# Fitting a nanobody to a charged face of a Streptomyces transferase

How does a binder grip a surface where acids, bases and aromatic rings sit side by side? Covering a ring can be favorable, but covering the charge next to it means stripping away water, which is costly without a polar partner. That is the problem posed by this largely β-strand site on a Streptomyces transferase.

The target, possibly one domain of the enzyme: MTTLARPTAPLRADCIADTAGGLTFDVTVDARGGAAHLVLRRREGHQEVFLPLTPGTGGRLRAALPSSVLLPEGCWDAYARVADDEWRLMPGVMDLRAADGRVPYETRHGNLSLRCGPAG

The starting nanobody: QVQLQESGGGLVQPGGSLRLSCAASGFTFSDYGMSWVRQAPGEGREWVSDISSSSSSTFYADSVKGRFTIARDNVKNTLYLLMDSLKSDDTAVYYCARWVIGPDPRGPNKLHWGQGTQVTVSS

Modelled complex:
Amino acid sequence: MTTLARPTAPLRADCIADTAGGLTFDVTVDARGGAAHLVLRRREGHQEVFLPLTPGTGGRLRAALPSSVLLPEGCWDAYARVADDEWRLMPGVMDLRAADGRVPYETRHGNLSLRCGPAG
Amino acid sequence: QVQLQESGGGLVQPGGSLRLSCAASGFTFSDYGMSWVRQAPGEGREWVSDISSSSSSTFYADSVKGRFTIARDNVKNTLYLLMDSLKSDDTAVYYCARWVIGPDPRGPNKLHWGQGTQVTVSS
Repeated sequence: MTTLARPTAPLRADCIADTAGGLTFDVTVDARGGAAHLVLRRREGHQEVFLPLTPGTGGRLRAALPSSVLLPEGCWDAYARVADDEWRLMPGVMDLRAADGRVPYETRHGNLSLRCGPAG
Repeated sequence: QVQLQESGGGLVQPGGSLRLSCAASGFTFSDYGMSWVRQAPGEGREWVSDISSSSSSTFYADSVKGRFTIARDNVKNTLYLLMDSLKSDDTAVYYCARWVIGPDPRGPNKLHWGQGTQVTVSS
């Protein structure tokens, strides 16, 4: 197939913080048989972290950011990468009661980002 | 000026191996995750593999998983793709790529890639 699939609606991620310091992102996206992953990109640099999007419940894809994956201090913007395109994620439902040190938030433009504080 | 120069392609028989290299310049290579993509004749571009800036995360398309290995050397500003157990379906031009944020904040963001290196797998 020579034509890339385009989302027909904004891509949203539901975010759940766990008590082990990890985050889970559930994304409604149609991967159309291609690989998909979540990208976190540091706003004040160009550093990137890639997380696989794998099948989860309800026909959604899930990415996990475990505490073992280190993120330097700063703001990190969230994207879904599907085939040759990368799309900015918007926040869905956020359950952040256990959030610690790495906190998802909605930007002033309605996009999903992650604020990471100093380690220590 | 960002430059990506691929090399190491060639003609190989099925089951063979190749190592592709990509020399990067014009940006701080160690700050960026990098990708390999490929394009077979008459086809769209197909994502092959990603590697994070620190090499802590690597990802592969299902079609190459277990056969290809992405690696980088941040001292030499070089990205690699080690290809084993090559099949005729792997015949393509292979591009080293970096993602570039587009003007629309919602996307899409697009790839910046080099001129490519030809890999041909043929008996």

Every structure and binding verdict here comes from computation, not experiment. Residues are numbered sequentially along each chain, and CDR1, CDR2 and CDR3 are the nanobody's binding loops.

## Gly33→Arg, Asp50→Lys, Trp99→Arg and Asn109→His

In the binder, Gly33 hydrogen-bonds through its backbone to target Glu48, Asp50 pairs with target Arg81, and Trp99 and Asn109 both meet target Glu86. What are these four swaps likely to do to binding?

Likely diminish it. The variant has no reliable modelled position, so no single swap can be blamed, though new positive charges near target Arg81 may be repelled.

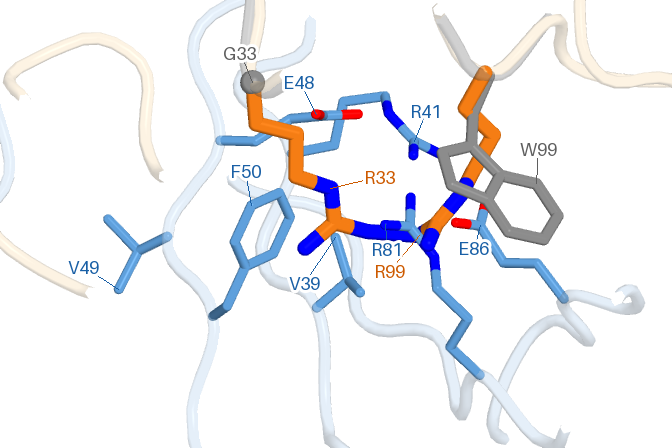
Trp99→Arg and Gly33→Arg on the earlier pose near target Glu48, Arg81 and Glu86, with old side chains gray, new ones orange and target residues blue. In every panel, a dashed line is a polar contact in that particular model; the text follows the consensus of the predictions, so the two can differ.

## Ser54→Asp

Binder Ser54, in CDR2, has no steady partner. Will aspartate let the binder engage the target more strongly?

No, less strongly, according to the prediction. The variant's placement is uncertain, and the contacts don't explain the loss.

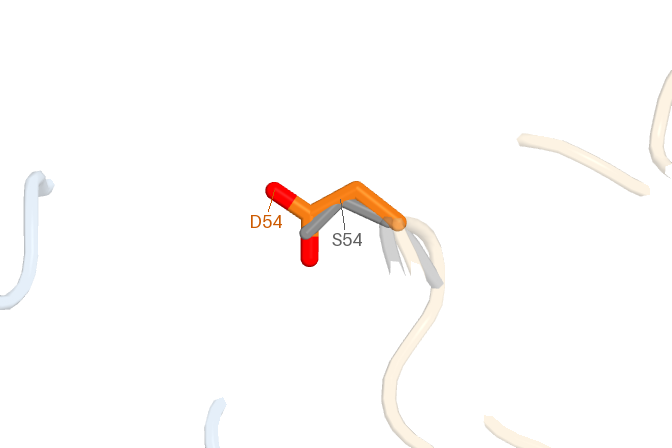
Ser54→Asp on the earlier pose, with no target residue close enough to draw.

## Asp31→Gly, Asp50→His, Phe59→Trp and Gly107→Arg

Binder Asp31 and Gly107 only graze the target. In CDR2, Asp50 bonds to target His37 and Arg81, while Phe59 rests on target Phe50, Leu51 and Pro52. Do these swaps cost us anything?

Yes, predicted binding drops, and no dependable pose emerges. Losing the salt bridge to Arg81 is one plausible cause among several.

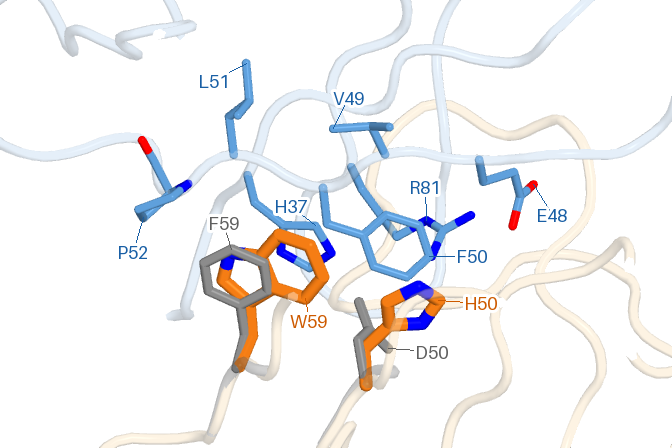
Phe59→Trp and Asp50→His on the earlier pose, near target His37, Phe50, Pro52 and Arg81.

## Trp99→Leu

Binder Trp99, in CDR3, lies against target Arg81, Asp84, Asp85 and Glu86. Is leucine a neutral change?

No, it's predicted to be detrimental. The new contacts can't be placed with confidence, but a broad, flat ring probably covers this charged stretch better than a small, branched hydrocarbon does.

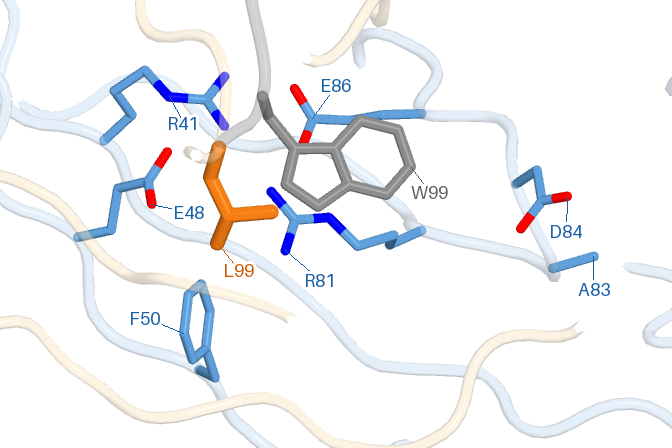
Trp99→Leu on the earlier pose, beside target Arg81, Asp84 and Glu86.

## Phe59→Trp

Here binder Phe59, which covers target Phe50, Leu51 and Pro52, changes alone. Is the binder improved by a larger ring?

It appears not; computed binding worsens, and the start remains the best design so far. With no trustworthy pose, we can only infer that tryptophan fits this hydrophobic patch less neatly.

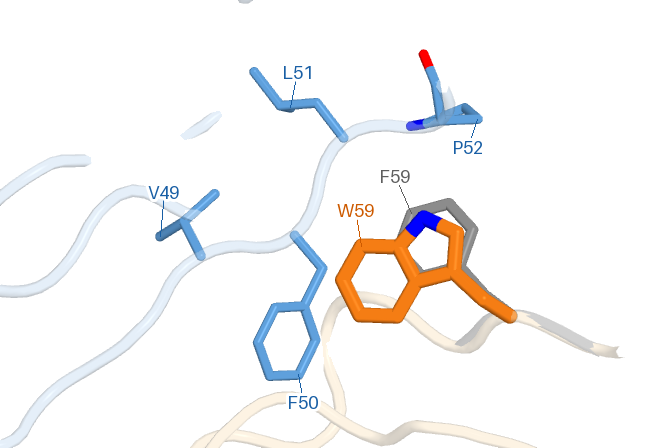
Phe59→Trp on the earlier pose, beside target Phe50, Leu51 and Pro52.

## Ser54→Asp, Ile101→Leu, Arg106→Gln and Gly107→Thr

Binder Ser54 has no regular contact, Ile101 leans on target Arg41, and Gly107 brushes target Glu86 and Trp87. Binder Arg106 touches target Met90 and hydrogen-bonds to Asn111 and the backbones of Arg88 and His109. What are these swaps likely to do to binding?

Likely enhance it, by a wide margin. All four carry forward into a new best design so far.

The new residues touch little: Asp54 grazes target Gln47, Gln106 rests on target Pro10, and Leu101 and Thr107 have no steady partners. Elsewhere, binder Ser52 now meets target Glu48, while Ser53 and Ser57 hydrogen-bond to the target backbone at His46 and Phe50, respectively. Better seating of CDR2 may explain the gain, but no single swap can claim it, and Ser54→Asp alone is unfavorable.

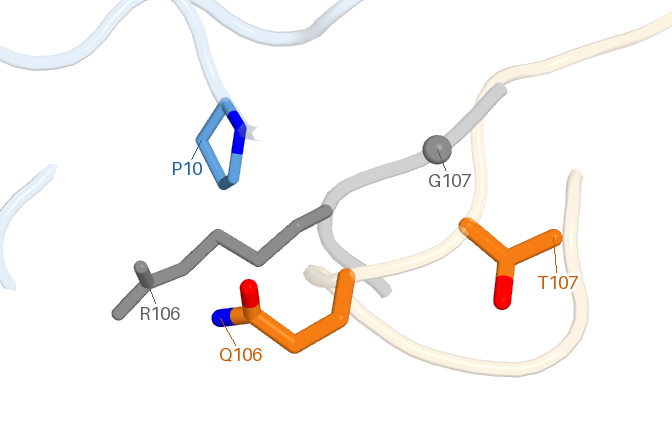
Arg106→Gln and Gly107→Thr near target Pro10, with the old binder laid onto the new pose.

## Asp31→Glu

In CDR1, binder Asp31 now sits against target His46 and makes a backbone hydrogen bond to it. Will a longer acid let the binder engage more strongly?

No, about as strongly in the model, so Asp31 stays. Glu31 still touches His46 but lacks the hydrogen bond, which suggests that bond matters little.

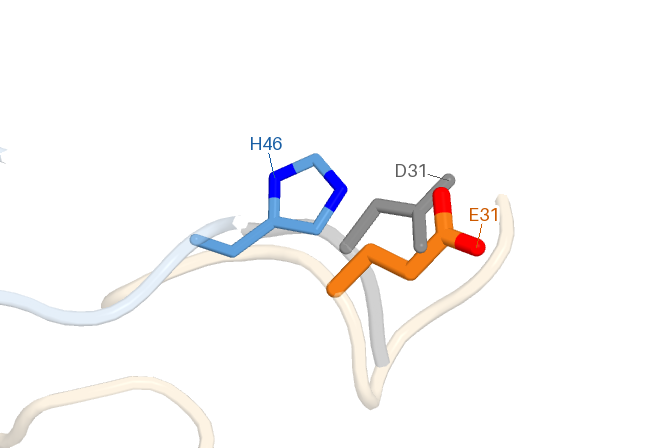
Asp31→Glu beside target His46.

## Ser53→His

Binder Ser53, in CDR2, hydrogen-bonds to the backbone of target His46. Does histidine cost us anything?

Yes, some predicted binding is lost. His53 lies against target Gln47 instead, and binder Ser57 also loses its bond to the target backbone. The bulkier ring probably nudges the loop out of place.

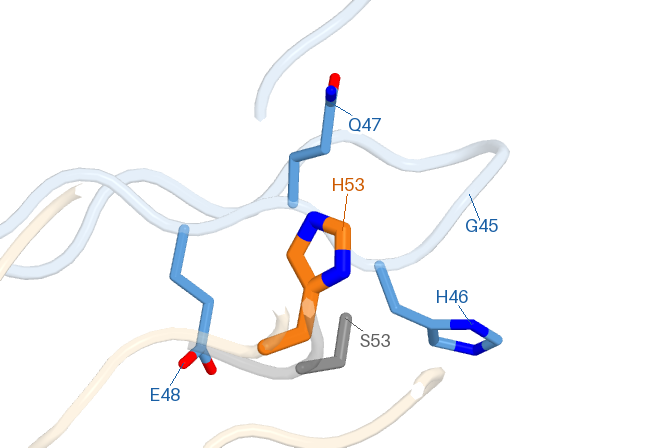
Ser53→His near target His46, Gln47 and Glu48.

## Asp50→His, Thr58→Phe, Phe59→Lys and Pro108→Lys

Binder Asp50 and Phe59 both contact target His37 and Phe50, and binder Thr58 skims the latter. In CDR3, Pro108 nestles against target Asp85 and Trp87. Is this set of swaps neutral?

No, it's predicted to be severely detrimental, and no convincing pose remains. Charging two nonpolar contacts while removing the acid that pairs with target Arg81 could explain it, though the effects can't be separated.

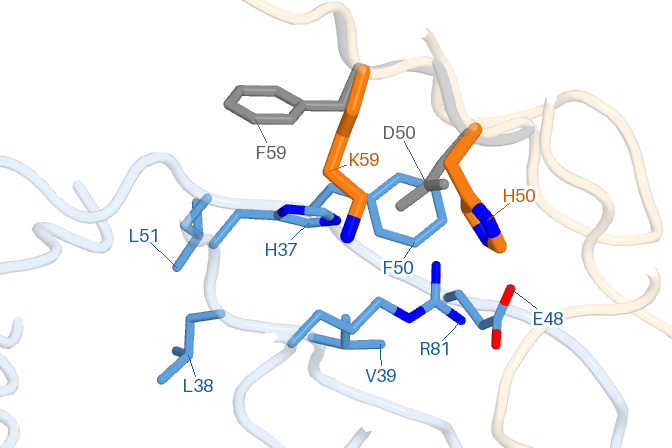
Phe59→Lys and Asp50→His on the earlier pose, near target His37, Phe50 and Arg81.

## Gln106→Arg

Binder Gln106, in CDR3, rests on target Pro10. Is the binder improved by restoring the original arginine?

It appears so: predicted binding rises, and Arg106 carries forward. In this model it only brushes target Trp87, which doesn't explain the gain. The result does suggest that the earlier group of four swaps succeeds despite its glutamine.

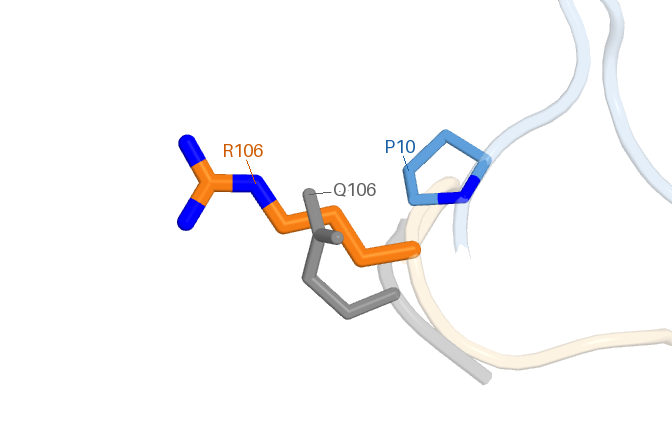
Gln106→Arg near target Pro10.

## Gly102→Asn

Binder Gly102, also in CDR3, makes no lasting contact. What's asparagine likely to do to binding?

Likely enhance it, and this variant becomes the best design so far. Asn102 has no steady partner either, so contacts offer no explanation. Replacing a flexible glycine may help the loop hold a useful shape.

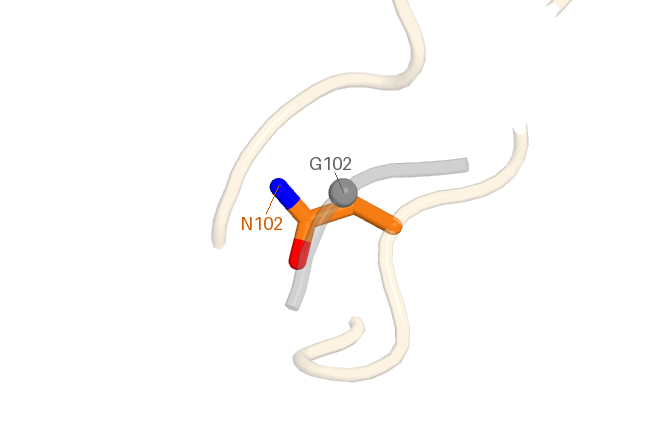
Gly102→Asn, with no target residue close enough to draw.

## Asp50→Leu

Binder Asp50 hydrogen-bonds to target His37, lies against target Phe50 and forms a salt bridge with target Arg81. Will leucine, similar in shape but uncharged, let the binder engage more strongly?

No, far less strongly, the prediction says. Leu50 still touches His37 and Phe50, but both polar bonds vanish, and binder Ser52 and Ser57 lose their contacts. New ones, from binder Leu101 to target Arg41 and binder Leu111 to target Asp84, don't compensate. The likely lesson is that filling this space isn't enough, because the target's polar groups need a partner.

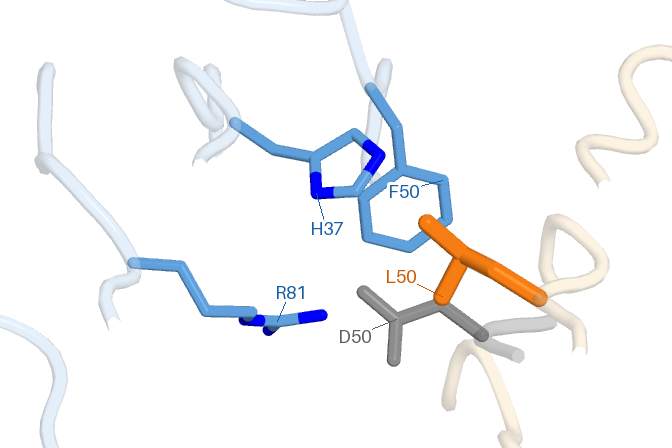
Asp50→Leu among target His37, Phe50 and Arg81.

## Ile51→His, Ser52→Asn, Ser57→Val and Trp99→Tyr

Binder Ile51 lightly touches target Glu48 and Phe50, the respective partners of binder Ser52 and Ser57. Trp99 covers target Arg81 and the acids at 84 to 86. Do these swaps cost us anything?

Yes, a great deal of predicted binding. Tyr99 keeps tryptophan's neighbors and Asn52 adds a hydrogen bond to the Glu48 backbone, but His51 and Val57 have no steady contact. Binder Asp50 loses its salt bridge, Phe59 leaves target Pro52, and Arg106 leaves target Met90. A disturbed CDR2 seems the likeliest cause, although tyrosine isn't cleared.

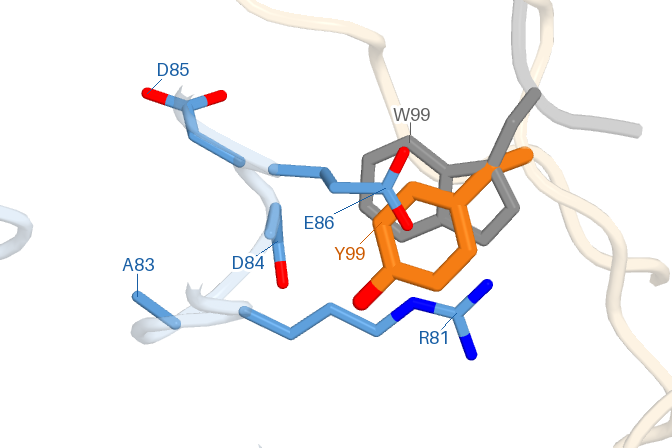
Trp99→Tyr against target Arg81, Asp84, Asp85 and Glu86.

## Ile51→Leu, Ser57→Arg, Phe59→Met and Lys110→Asp

Binder Ser57 and Phe59 hold target Phe50, with Ile51 at the fringe, while Lys110 in CDR3 pairs with target Asp85 close to target Arg6. Is changing all four neutral?

No, it's expected to be highly detrimental, and the model can't place the binder reliably. An acid facing Asp85 may be repelled, and arginine may crowd the strand around Phe50, but neither is tested alone.

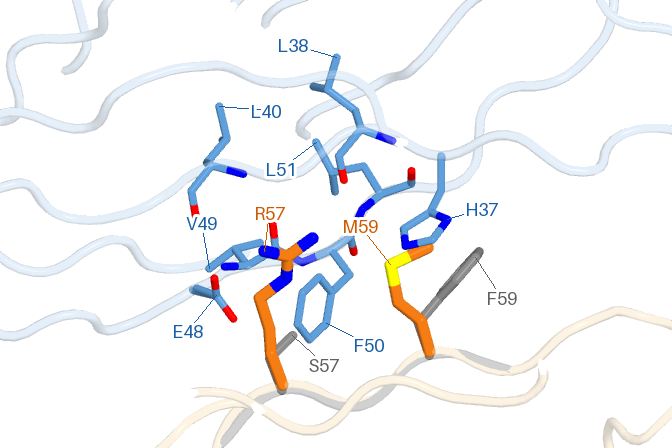
Phe59→Met and Ser57→Arg on the earlier pose, near target His37, Glu48, Phe50 and Leu51.

## Ser57→Tyr

Binder Ser57 sits against target Phe50 and hydrogen-bonds to its backbone. Is the binder improved by tyrosine?

It appears not; modelled binding worsens. Tyr57 spreads over target Glu48, Val49 and Phe50 but gives up the hydrogen bond. Some contacts appear elsewhere, yet binder Arg106 loses target Pro10 and Asn111. A short, well-placed hydroxyl seems to be worth more here than extra surface.

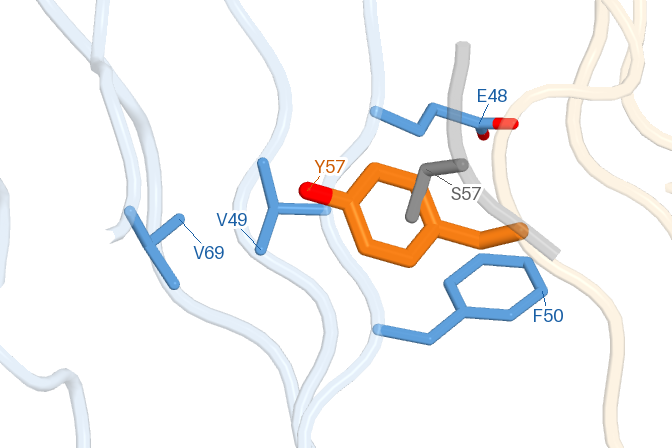
Ser57→Tyr along target Glu48, Val49 and Phe50.

## What this target wants from a binder

The best design overall is: QVQLQESGGGLVQPGGSLRLSCAASGFTFSDYGMSWVRQAPGEGREWVSDISSDSSSTFYADSVKGRFTIARDNVKNTLYLLMDSLKSDDTAVYYCARWVLNPDPRTPNKLHWGQGTQVTVSS

It carries Ser54→Asp, Ile101→Leu, Gly102→Asn and Gly107→Thr. It is predicted to bind far better than the start, with moderate confidence in the modelled interface.

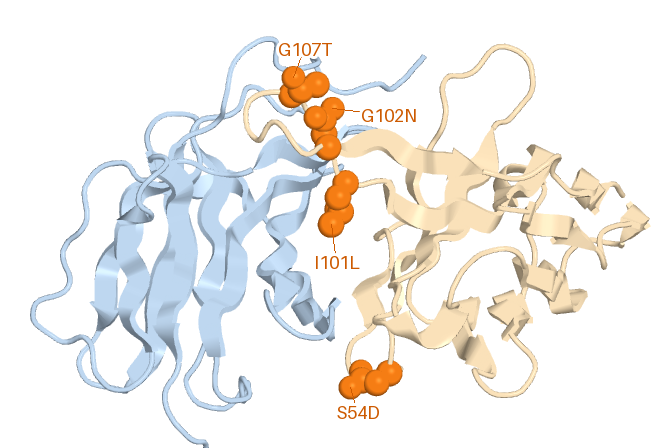
The final complex, with the target pale blue, the binder pale orange and side chains that differ from the start as orange spheres.

In CDR2, the predictions favor an acid at position 50 to partner target His37 and Arg81, and phenylalanine at 59 over target Phe50, Leu51 and Pro52. At 53 and 57, close to the target backbone, they favor serine over the larger residues tried.

In CDR3, they favor tryptophan over leucine at 99, asparagine over glycine at 102, and arginine over glutamine at 106, which in the final model reaches target Pro10, Met90 and Asn111. Binder Pro108, Asn109 and Lys110, with framework Arg45, line the target's acidic run from Asp84 to Glu86, though none is tested alone.

The predictions argue against removing the charge at binder position 50, adding bulk at 53, 57 or 59, and giving up the aromatic ring at 99.